# A nanobody against a Bacillota cytoplasmic protein

A methionine flanked by acidic residues lay at the centre of the helical site on the target, a cytoplasmic protein from Bacillota. All structures and binding outcomes here were computed predictions, not measurements.

Target sequence: MLAKFKDLREQKKAYKECVKRSKALPNDYREVYNIASRYMLNFSTNDSSVINLFPEMLDMFEMGAAEGRDVLEIVGNDVMAFCDGLLEDVSAQTWTGKMRAKMNESIHKKLGR

Starting nanobody (VHH): QVQLVESGGGLVQAGGSLRLSCAASGRGVRRIVYGWFRQAPGKEREFVAAIYLPATFTYYADSVKGRFTISRDNAKNTVYLQMNSLKPEDTAVYYCAAARRSLKSLVKGESVYWGQGTQVTVSS

A model of the two together, with the target as the first chain:
Amino acid sequence: MLAKFKDLREQKKAYKECVKRSKALPNDYREVYNIASRYMLNFSTNDSSVINLFPEMLDMFEMGAAEGRDVLEIVGNDVMAFCDGLLEDVSAQTWTGKMRAKMNESIHKKLGR
Amino acid sequence: QVQLVESGGGLVQAGGSLRLSCAASGRGVRRIVYGWFRQAPGKEREFVAAIYLPATFTYYADSVKGRFTISRDNAKNTVYLQMNSLKPEDTAVYYCAAARRSLKSLVKGESVYWGQGTQVTVSS
Repeated sequence: MLAKFKDLREQKKAYKECVKRSKALPNDYREVYNIASRYMLNFSTNDSSVINLFPEMLDMFEMGAAEGRDVLEIVGNDVMAFCDGLLEDVSAQTWTGKMRAKMNESIHKKLGR
Repeated sequence: QVQLVESGGGLVQAGGSLRLSCAASGRGVRRIVYGWFRQAPGKEREFVAAIYLPATFTYYADSVKGRFTISRDNAKNTVYLQMNSLKPEDTAVYYCAAARRSLKSLVKGESVYWGQGTQVTVSS
């Protein structure tokens, strides 16, 4: 119980820090971050696996912005493909990854394999 | 858990080129930020370049921009540093570095896995 509440408090604090960092970005970067993070949250579950990708994205955005780089140089013209690349590392923890595992498990049970 | 082995160092004349390699092995190597640092005699180890794989993001120290290129071969789990237009001040031991998911930790050299280093000497 206490470990669960401490983890949730730490997750909320980490997310709030990401929001704070995003608001300090230049306008073009902030707009892309808001769209990208909202898209990625569609794949989240009750764990923090997707939210833990946000500091990685912010590192890239903050460092690229400090060099005066265009945000599209970092994410490419297909922003959702960029996001999908980040999500690939946690796919087993997303709802799509969990759904795929359940479907495969059900097939193996039916076939006895 | 991550093991890093550098190679490709040597002696080269100013204006020349070298390519360093860093073979990475161990658990979870695809989720790692890789980079290069260097240390000249009597100086502190300094950041050179970093690469973050999922987004193919690269980042360079000002002193090497336009001359050095970091890259990765995902199939071989190998990171490269292509060094062109070498100057005597590039003389140093070059270290491969890795950090789990923290690009800023790598750039700061904090909580990183280190290789053993490879010597690069650039003569006038």

Numbering ran sequentially along each chain, not by an antibody scheme. The central methionine, target Met60, met binder Tyr52, Ala55 and Phe57 from CDR2 and Leu103 from CDR3. Around this hydrophobic core, binder Arg30, Lys65 and Lys104 formed salt bridges with target Asp89, Glu67 and Glu62, respectively. Each mutant was made from, and compared with, the best design so far, called the incumbent.

## Binder positions 101 and 59

What R101P in CDR3 did to predicted binding was weaken it greatly. Binder Arg101 had only grazed target Glu56, yet the mutant could not be placed reliably on the target. Proline restricts the backbone, so a disturbed loop was a plausible cause.

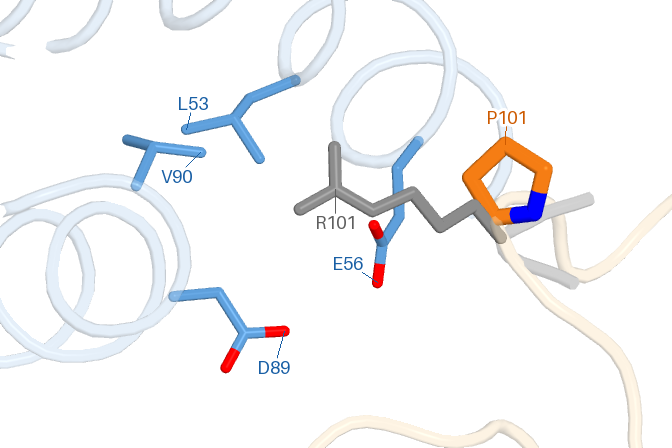
R101P near target Leu53, Glu56, Asp89 and Val90, with the old side chain gray, the new one orange and target residues blue. Only one of the repeated predictions is pictured each time, with dashes for its possible hydrogen bonds; a bond that most other predictions lack is treated as absent in the text.

Versus the incumbent, the CDR2 mutant Y59H was predicted to be the weaker binder. Binder Tyr59 had rested against target Met63 and Glu67. Histidine kept the methionine contact and hydrogen-bonded to the glutamate, but binder Lys65 lost its salt bridge to that same glutamate, apparently a poor trade.

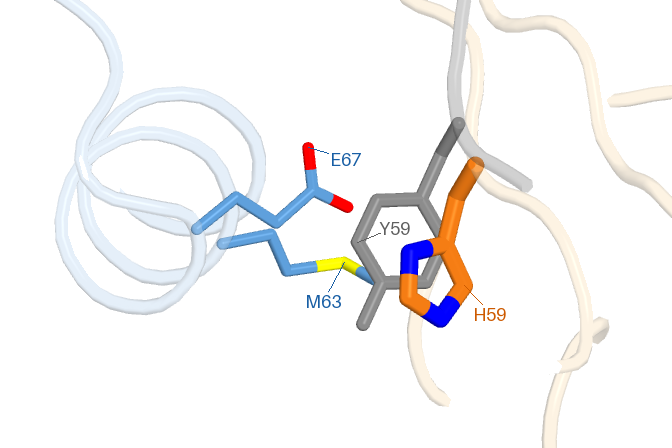
Y59H beside target Met63 and Glu67.

The modelled outcome of Y59L for engagement of the target was a loss. Leucine scarcely reached target Met63 and Glu67, which suggested that hydrophobicity alone could not replace tyrosine's long, flat side chain.

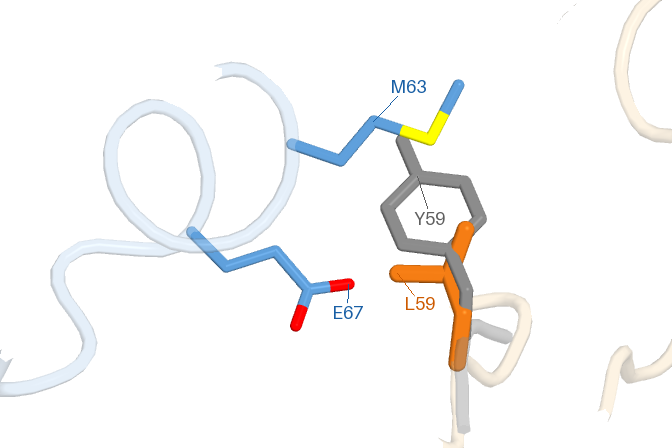
Y59L with target Met63 and Glu67.

R101V was predicted to weaken binding. The light touch on target Glu56 gave way to an uncertain placement of the whole binder. Since valine fell short as well as proline, arginine's length or charge probably mattered near this acidic surface.

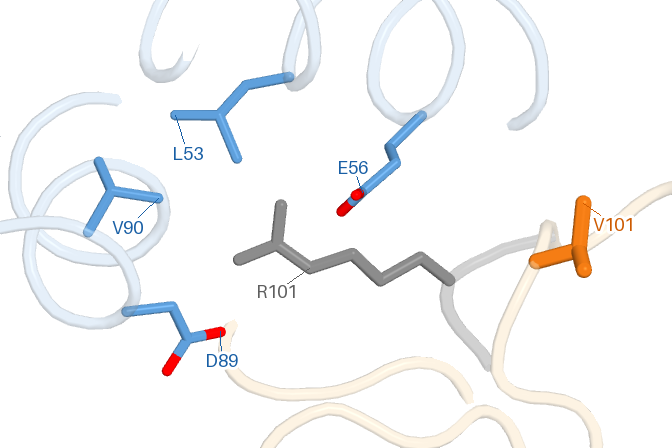
R101V laid onto the earlier pose, near target Leu53, Glu56, Asp89 and Val90.

## CDR3 at target Asp59 and Glu62

Against the incumbent, the S102R mutant was computed to be the stronger binder. Serine had just brushed target Asp59, whereas arginine formed a salt bridge with it and lay against target Pro55. Binder Arg31 also gained a salt bridge to target Glu56. These attractions seemed to outweigh the nearby positive charge of target Arg21, and S102R was carried forward.

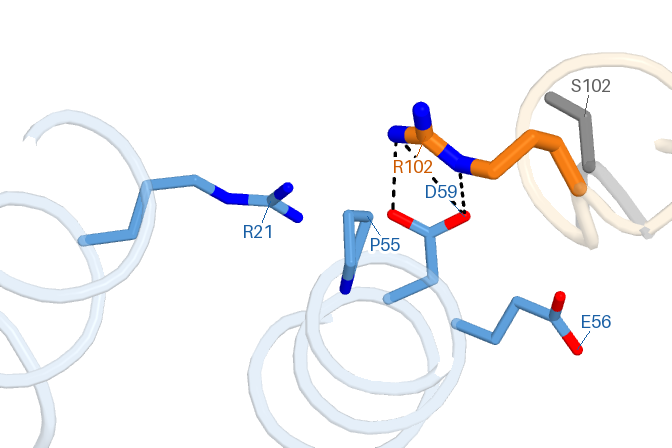
S102R among target Arg21, Pro55, Glu56 and Asp59.

For K104E, the predicted outcome was a large loss of engagement. Binder Lys104 had paired with target Glu62 and lain along target Asp59 and Met63, and the mutant had no dependable pose. A carboxylate between two acids was probably repelled, whatever attraction target Arg21 offered.

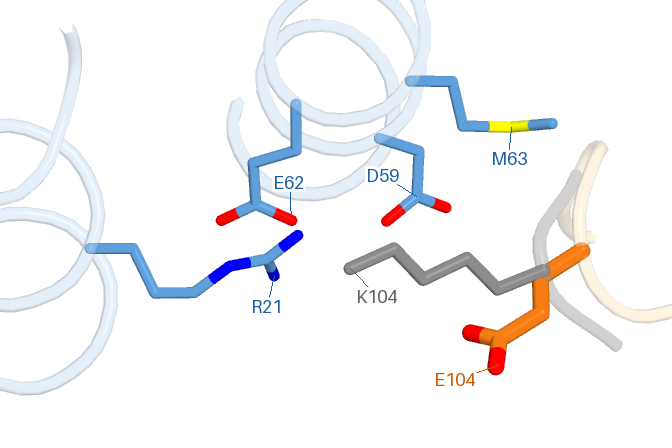
K104E with target Arg21, Asp59, Glu62 and Met63.

## The loops around target Leu86 and Asp89

What P54S in CDR2 did to modelled binding was weaken it. Proline had sat against target Gly85, Leu86 and Asp89, while serine held no lasting contact. Binder Ala55 also lost target Met60 and Phe82, and binder Arg101 its packing against target Glu56, so the rigid ring may have positioned its surroundings.

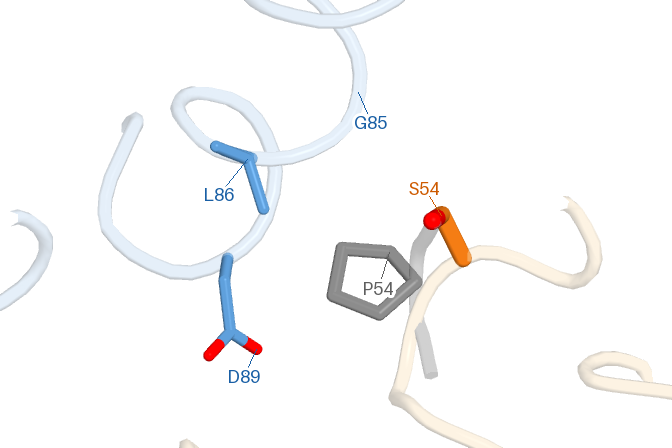
P54S beside target Gly85, Leu86 and Asp89.

Versus the incumbent, R31D/I32F/A55V/L103I was expected to bind more strongly. Binder Val55 kept alanine's contacts with target Met60 and Phe82 and added target Gly85 and Leu86. In CDR1, Asp31 gave up arginine's salt bridges to target Glu56 and Asp89, and position 32 had no stable contact before or after. Binder Ile103 held target Met63 but lost Met60, and binder Phe57 left target Arg69. Fuller packing by valine might explain the gain, but that change was not tested alone. All four changes entered the incumbent.

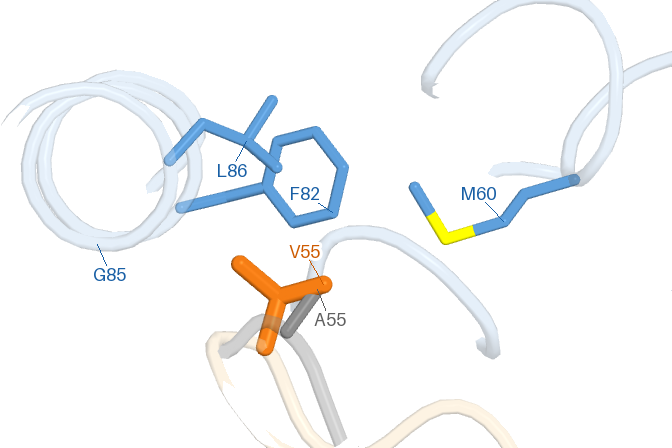
A55V against target Met60, Phe82, Gly85 and Leu86.

## CDR3 and the CDR2 core

The computed outcome of R100V for engagement was essentially no change. Neither side chain at this CDR3 position made a persistent target contact, so its charge appeared dispensable. The incumbent kept Arg100.

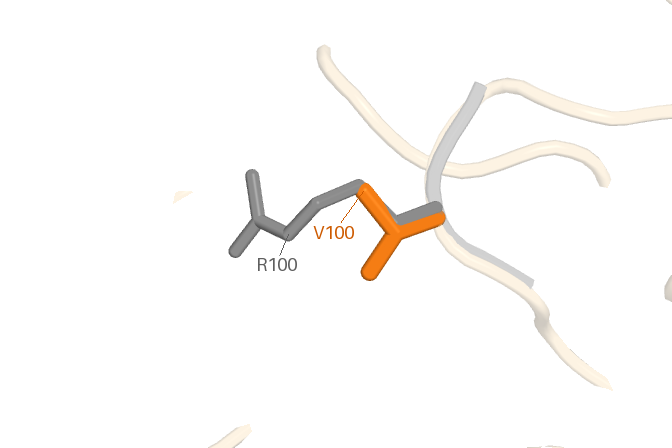
R100V, with no target residue close enough to be drawn.

Y52H/P54L/F57M/K104F weakened predicted binding sharply. In the incumbent, Tyr52 and Phe57 both lay on target Met60, while Pro54 touched target Asp89 and Lys104 paired with target Glu62. No trustworthy complex emerged for the mutant. Phenylalanine could not supply lysine's salt bridge, but the CDR2 changes may also have contributed.

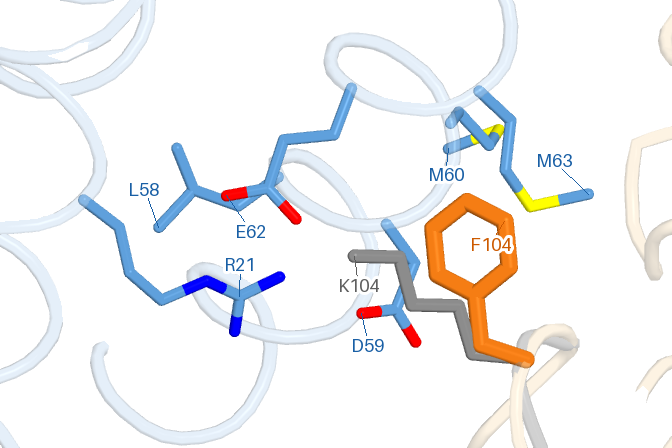
K104F laid onto the earlier pose, near target Arg21, Asp59, Glu62 and Met63.

Compared with the incumbent, Y59M/R101L/I103V/K104R was modelled as a far weaker binder. Its Leu101 lost arginine's salt bridge to target Glu56, although its Val103 gained a backbone hydrogen bond there. Binder Met59 kept tyrosine's partners, Arg104 bridged both target Asp59 and Glu62, and binder Tyr52 gained a hydrogen bond to target Asp89. Losing Arg101 fitted the earlier single mutants, but the contacts did not explain so large a drop.

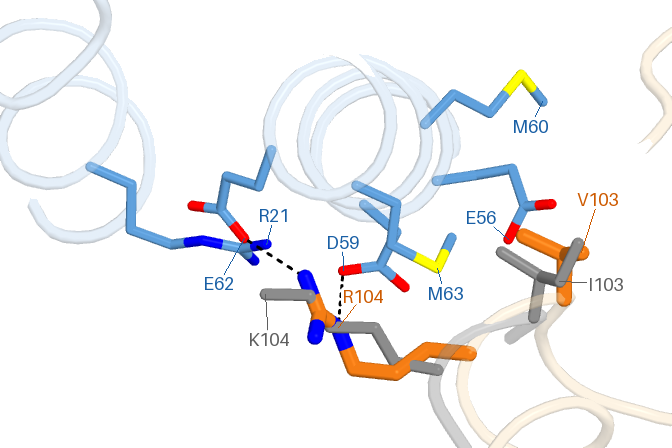
K104R and I103V with target Glu56, Asp59, Glu62 and Met63.

The predicted outcome of Y52V/V55M/F57W/V107K was a severe loss, with no reliable pose. Valine at binder position 52 could not hydrogen-bond to target Glu56, and larger residues at 55 and 57 may have crowded target Met60. In CDR3, lysine replaced a valine that had skimmed target Met63. The effects could not be separated.

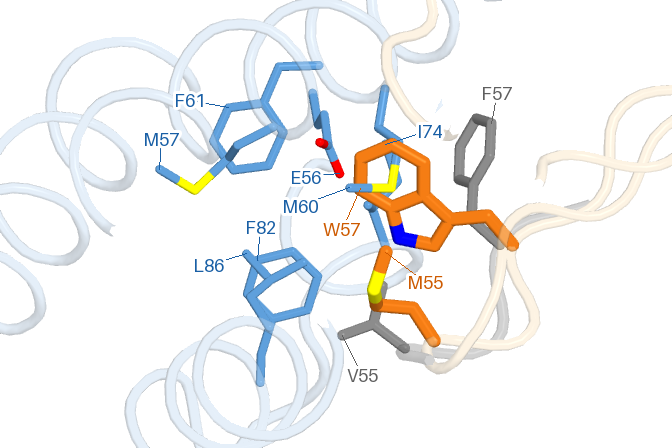
F57W and V55M laid onto the earlier pose, near target Met60, Ile74, Phe82 and Leu86.

What Y52F/Y59A/R101Y/R102P did to computed binding was weaken it greatly, leaving the placement unresolved. The mutant lacked the arginines that had paired with target Glu56 and Asp59, the hydroxyl of binder Tyr52, and the ring that had covered target Met63 and Glu67. A poorer match to the acidic rim was one likely contributor.

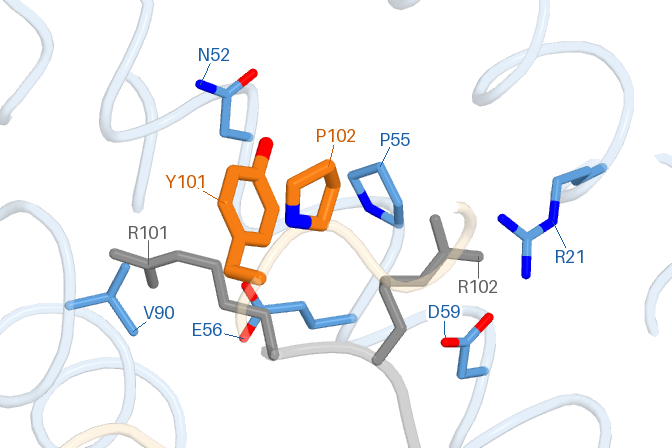
R101Y and R102P laid onto the earlier pose, near target Pro55, Glu56 and Asp59.

Versus the incumbent, Y52H alone was predicted to be about as good a binder. Histidine preserved the hydrogen bond to target Glu56 and the contact with target Met60, though not that with Leu86. Binder Phe57 and Arg102 gained packing against target Arg69 and Asp59, respectively, while binder Pro54 left target Asp89. A smaller hydrogen-bonding ring seemed sufficient, which pointed to the other changes, or their combination, in Y52H/P54L/F57M/K104F. The incumbent retained Tyr52.

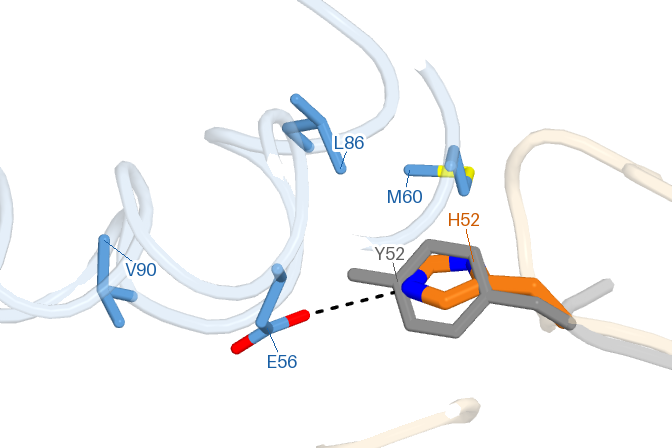
Y52H with target Glu56, Met60, Leu86 and Val90.

## The CDR1 edge

The modelled outcome of F32I for engagement was an improvement. This change restored the starting isoleucine, which lightly touched target Glu56 and Asp89 where phenylalanine had held no contact. Binder Phe57 regained target Arg69, and binder Lys104 lost its packing against target Glu62 but kept the salt bridge. These small shifts did not clearly explain the gain, though phenylalanine had evidently been unnecessary in the earlier combination. F32I was carried forward.

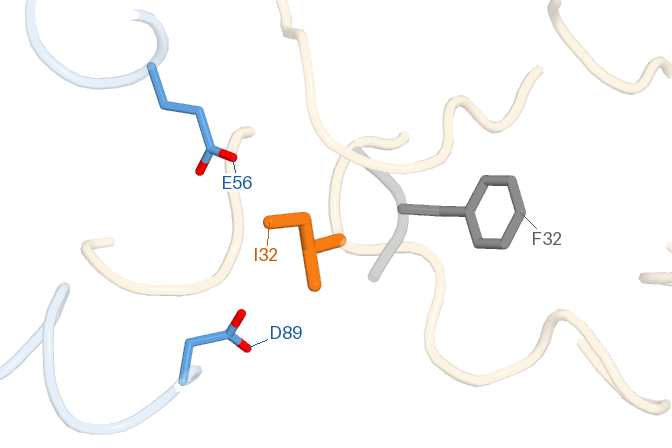
F32I near target Glu56 and Asp89.

## The hydrophobic face around target Met60 and Met63

P54Y/F57Y/Y59W/R102H was expected to weaken binding greatly. Binder Tyr57 retained target Ile74 but lost target Met60, Met63 and Arg69, perhaps because its hydroxyl fitted poorly there. Binder Tyr54 made only glancing contacts, Trp59 kept tyrosine's partners, and His102 reduced the salt bridge with target Asp59 to a hydrogen bond. With binder Tyr52 also leaving target Leu86, the mutant packed less well despite its bulkier CDR2.

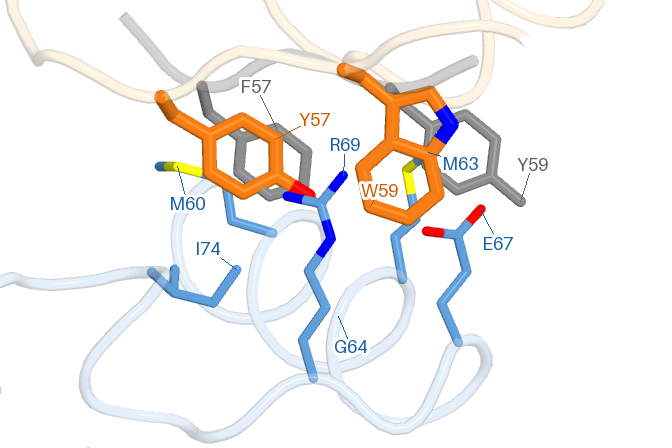
F57Y and Y59W with target Met60, Met63, Glu67, Arg69 and Ile74.

Against the incumbent, Y52A/P54V/Y59N/I103Y was computed to be a much weaker binder, and no credible pose was found. It removed two tyrosines from the target's methionines, replaced the proline beside target Asp89, and put a bulky ring where isoleucine had met target Met63. Lost packing and crowding were both possible causes.

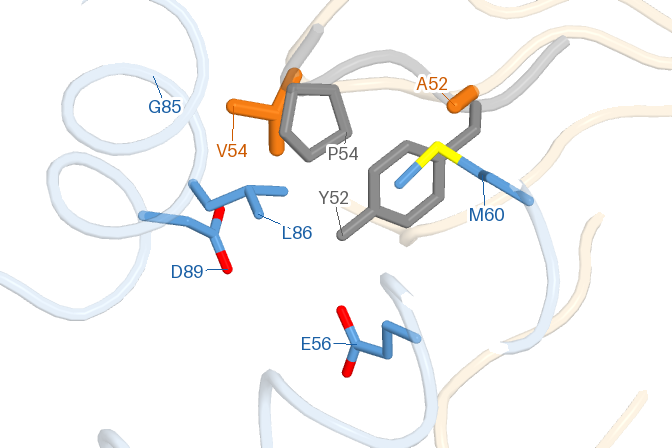
Y52A and P54V laid onto the earlier pose, near target Glu56, Met60, Leu86 and Asp89.

For Y52F/R101K/I103E/V107Y, the predicted outcome was a large loss, again without a settled complex. Binder Tyr52 had hydrogen-bonded to target Glu56, and binder Arg101 had bridged both target Glu56 and Asp89. Phenylalanine lacked the hydroxyl, and lysine may have spanned the acids less well. Near target Met63, the binder's new Glu103 brought negative charge and Tyr107 brought bulk, so no single cause could be assigned.

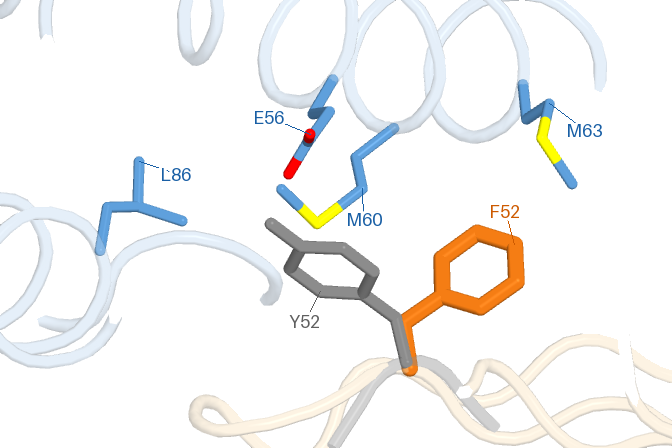
Y52F laid onto the earlier pose, near target Glu56, Met60, Met63 and Leu86.

What V55Y did to predicted binding was weaken it substantially. Valine had nestled among target Met60, Phe82, Gly85 and Leu86. Tyrosine kept only Phe82 of these and reached out to target Val75, hydrogen-bonding to its backbone. The ring was probably too large for a recess that had accommodated alanine and valine.

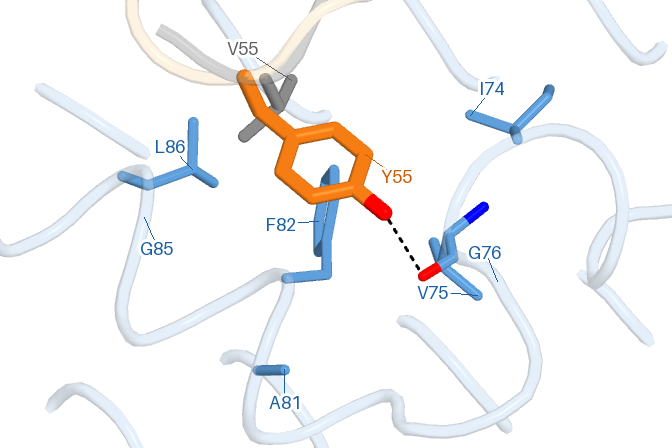
V55Y among target Val75, Phe82, Gly85 and Leu86.

## The whole interface

The best design carried R31D/A55V/S102R/L103I. It was predicted to bind far better than the starting nanobody, with a confidently modelled interface.

Final sequence: QVQLVESGGGLVQAGGSLRLSCAASGRGVRDIVYGWFRQAPGKEREFVAAIYLPVTFTYYADSVKGRFTISRDNAKNTVYLQMNSLKPEDTAVYYCAAARRRIKSLVKGESVYWGQGTQVTVSS

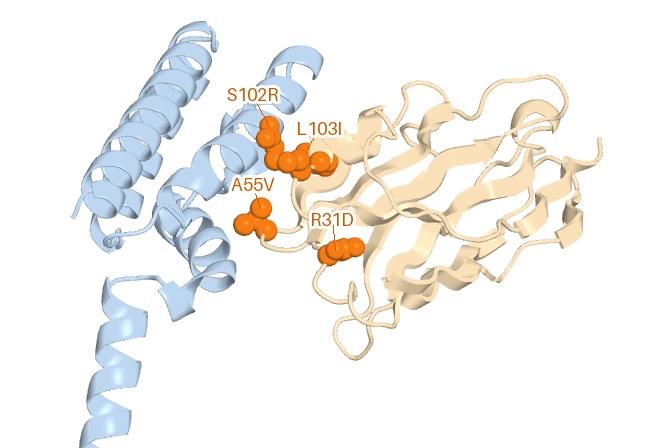
The final complex, with the target pale blue, the binder pale orange and side chains that differ from the start as orange spheres.

The predictions favored a closely fitted CDR2 over target Met60, Met63, Ile74, Phe82 and Leu86. On the binder, that meant a hydrogen-bonding ring at 52 (tyrosine or histidine), proline at 54, a small hydrophobic residue at 55 and tyrosine at 59. Binder Phe57 and an aliphatic residue at 103 completed the core, although these were only varied alongside other changes.

Around the core, the predictions favored positive CDR3 side chains facing the target's acids: Arg101 toward target Glu56 and Asp89, Arg102 toward target Asp59, and Lys104 toward target Glu62. Charge at binder position 100 made little difference. The binder changes to avoid were replacing Arg101, reversing the charge at 104, giving up Pro54, shrinking Tyr59 and placing a large ring at 55.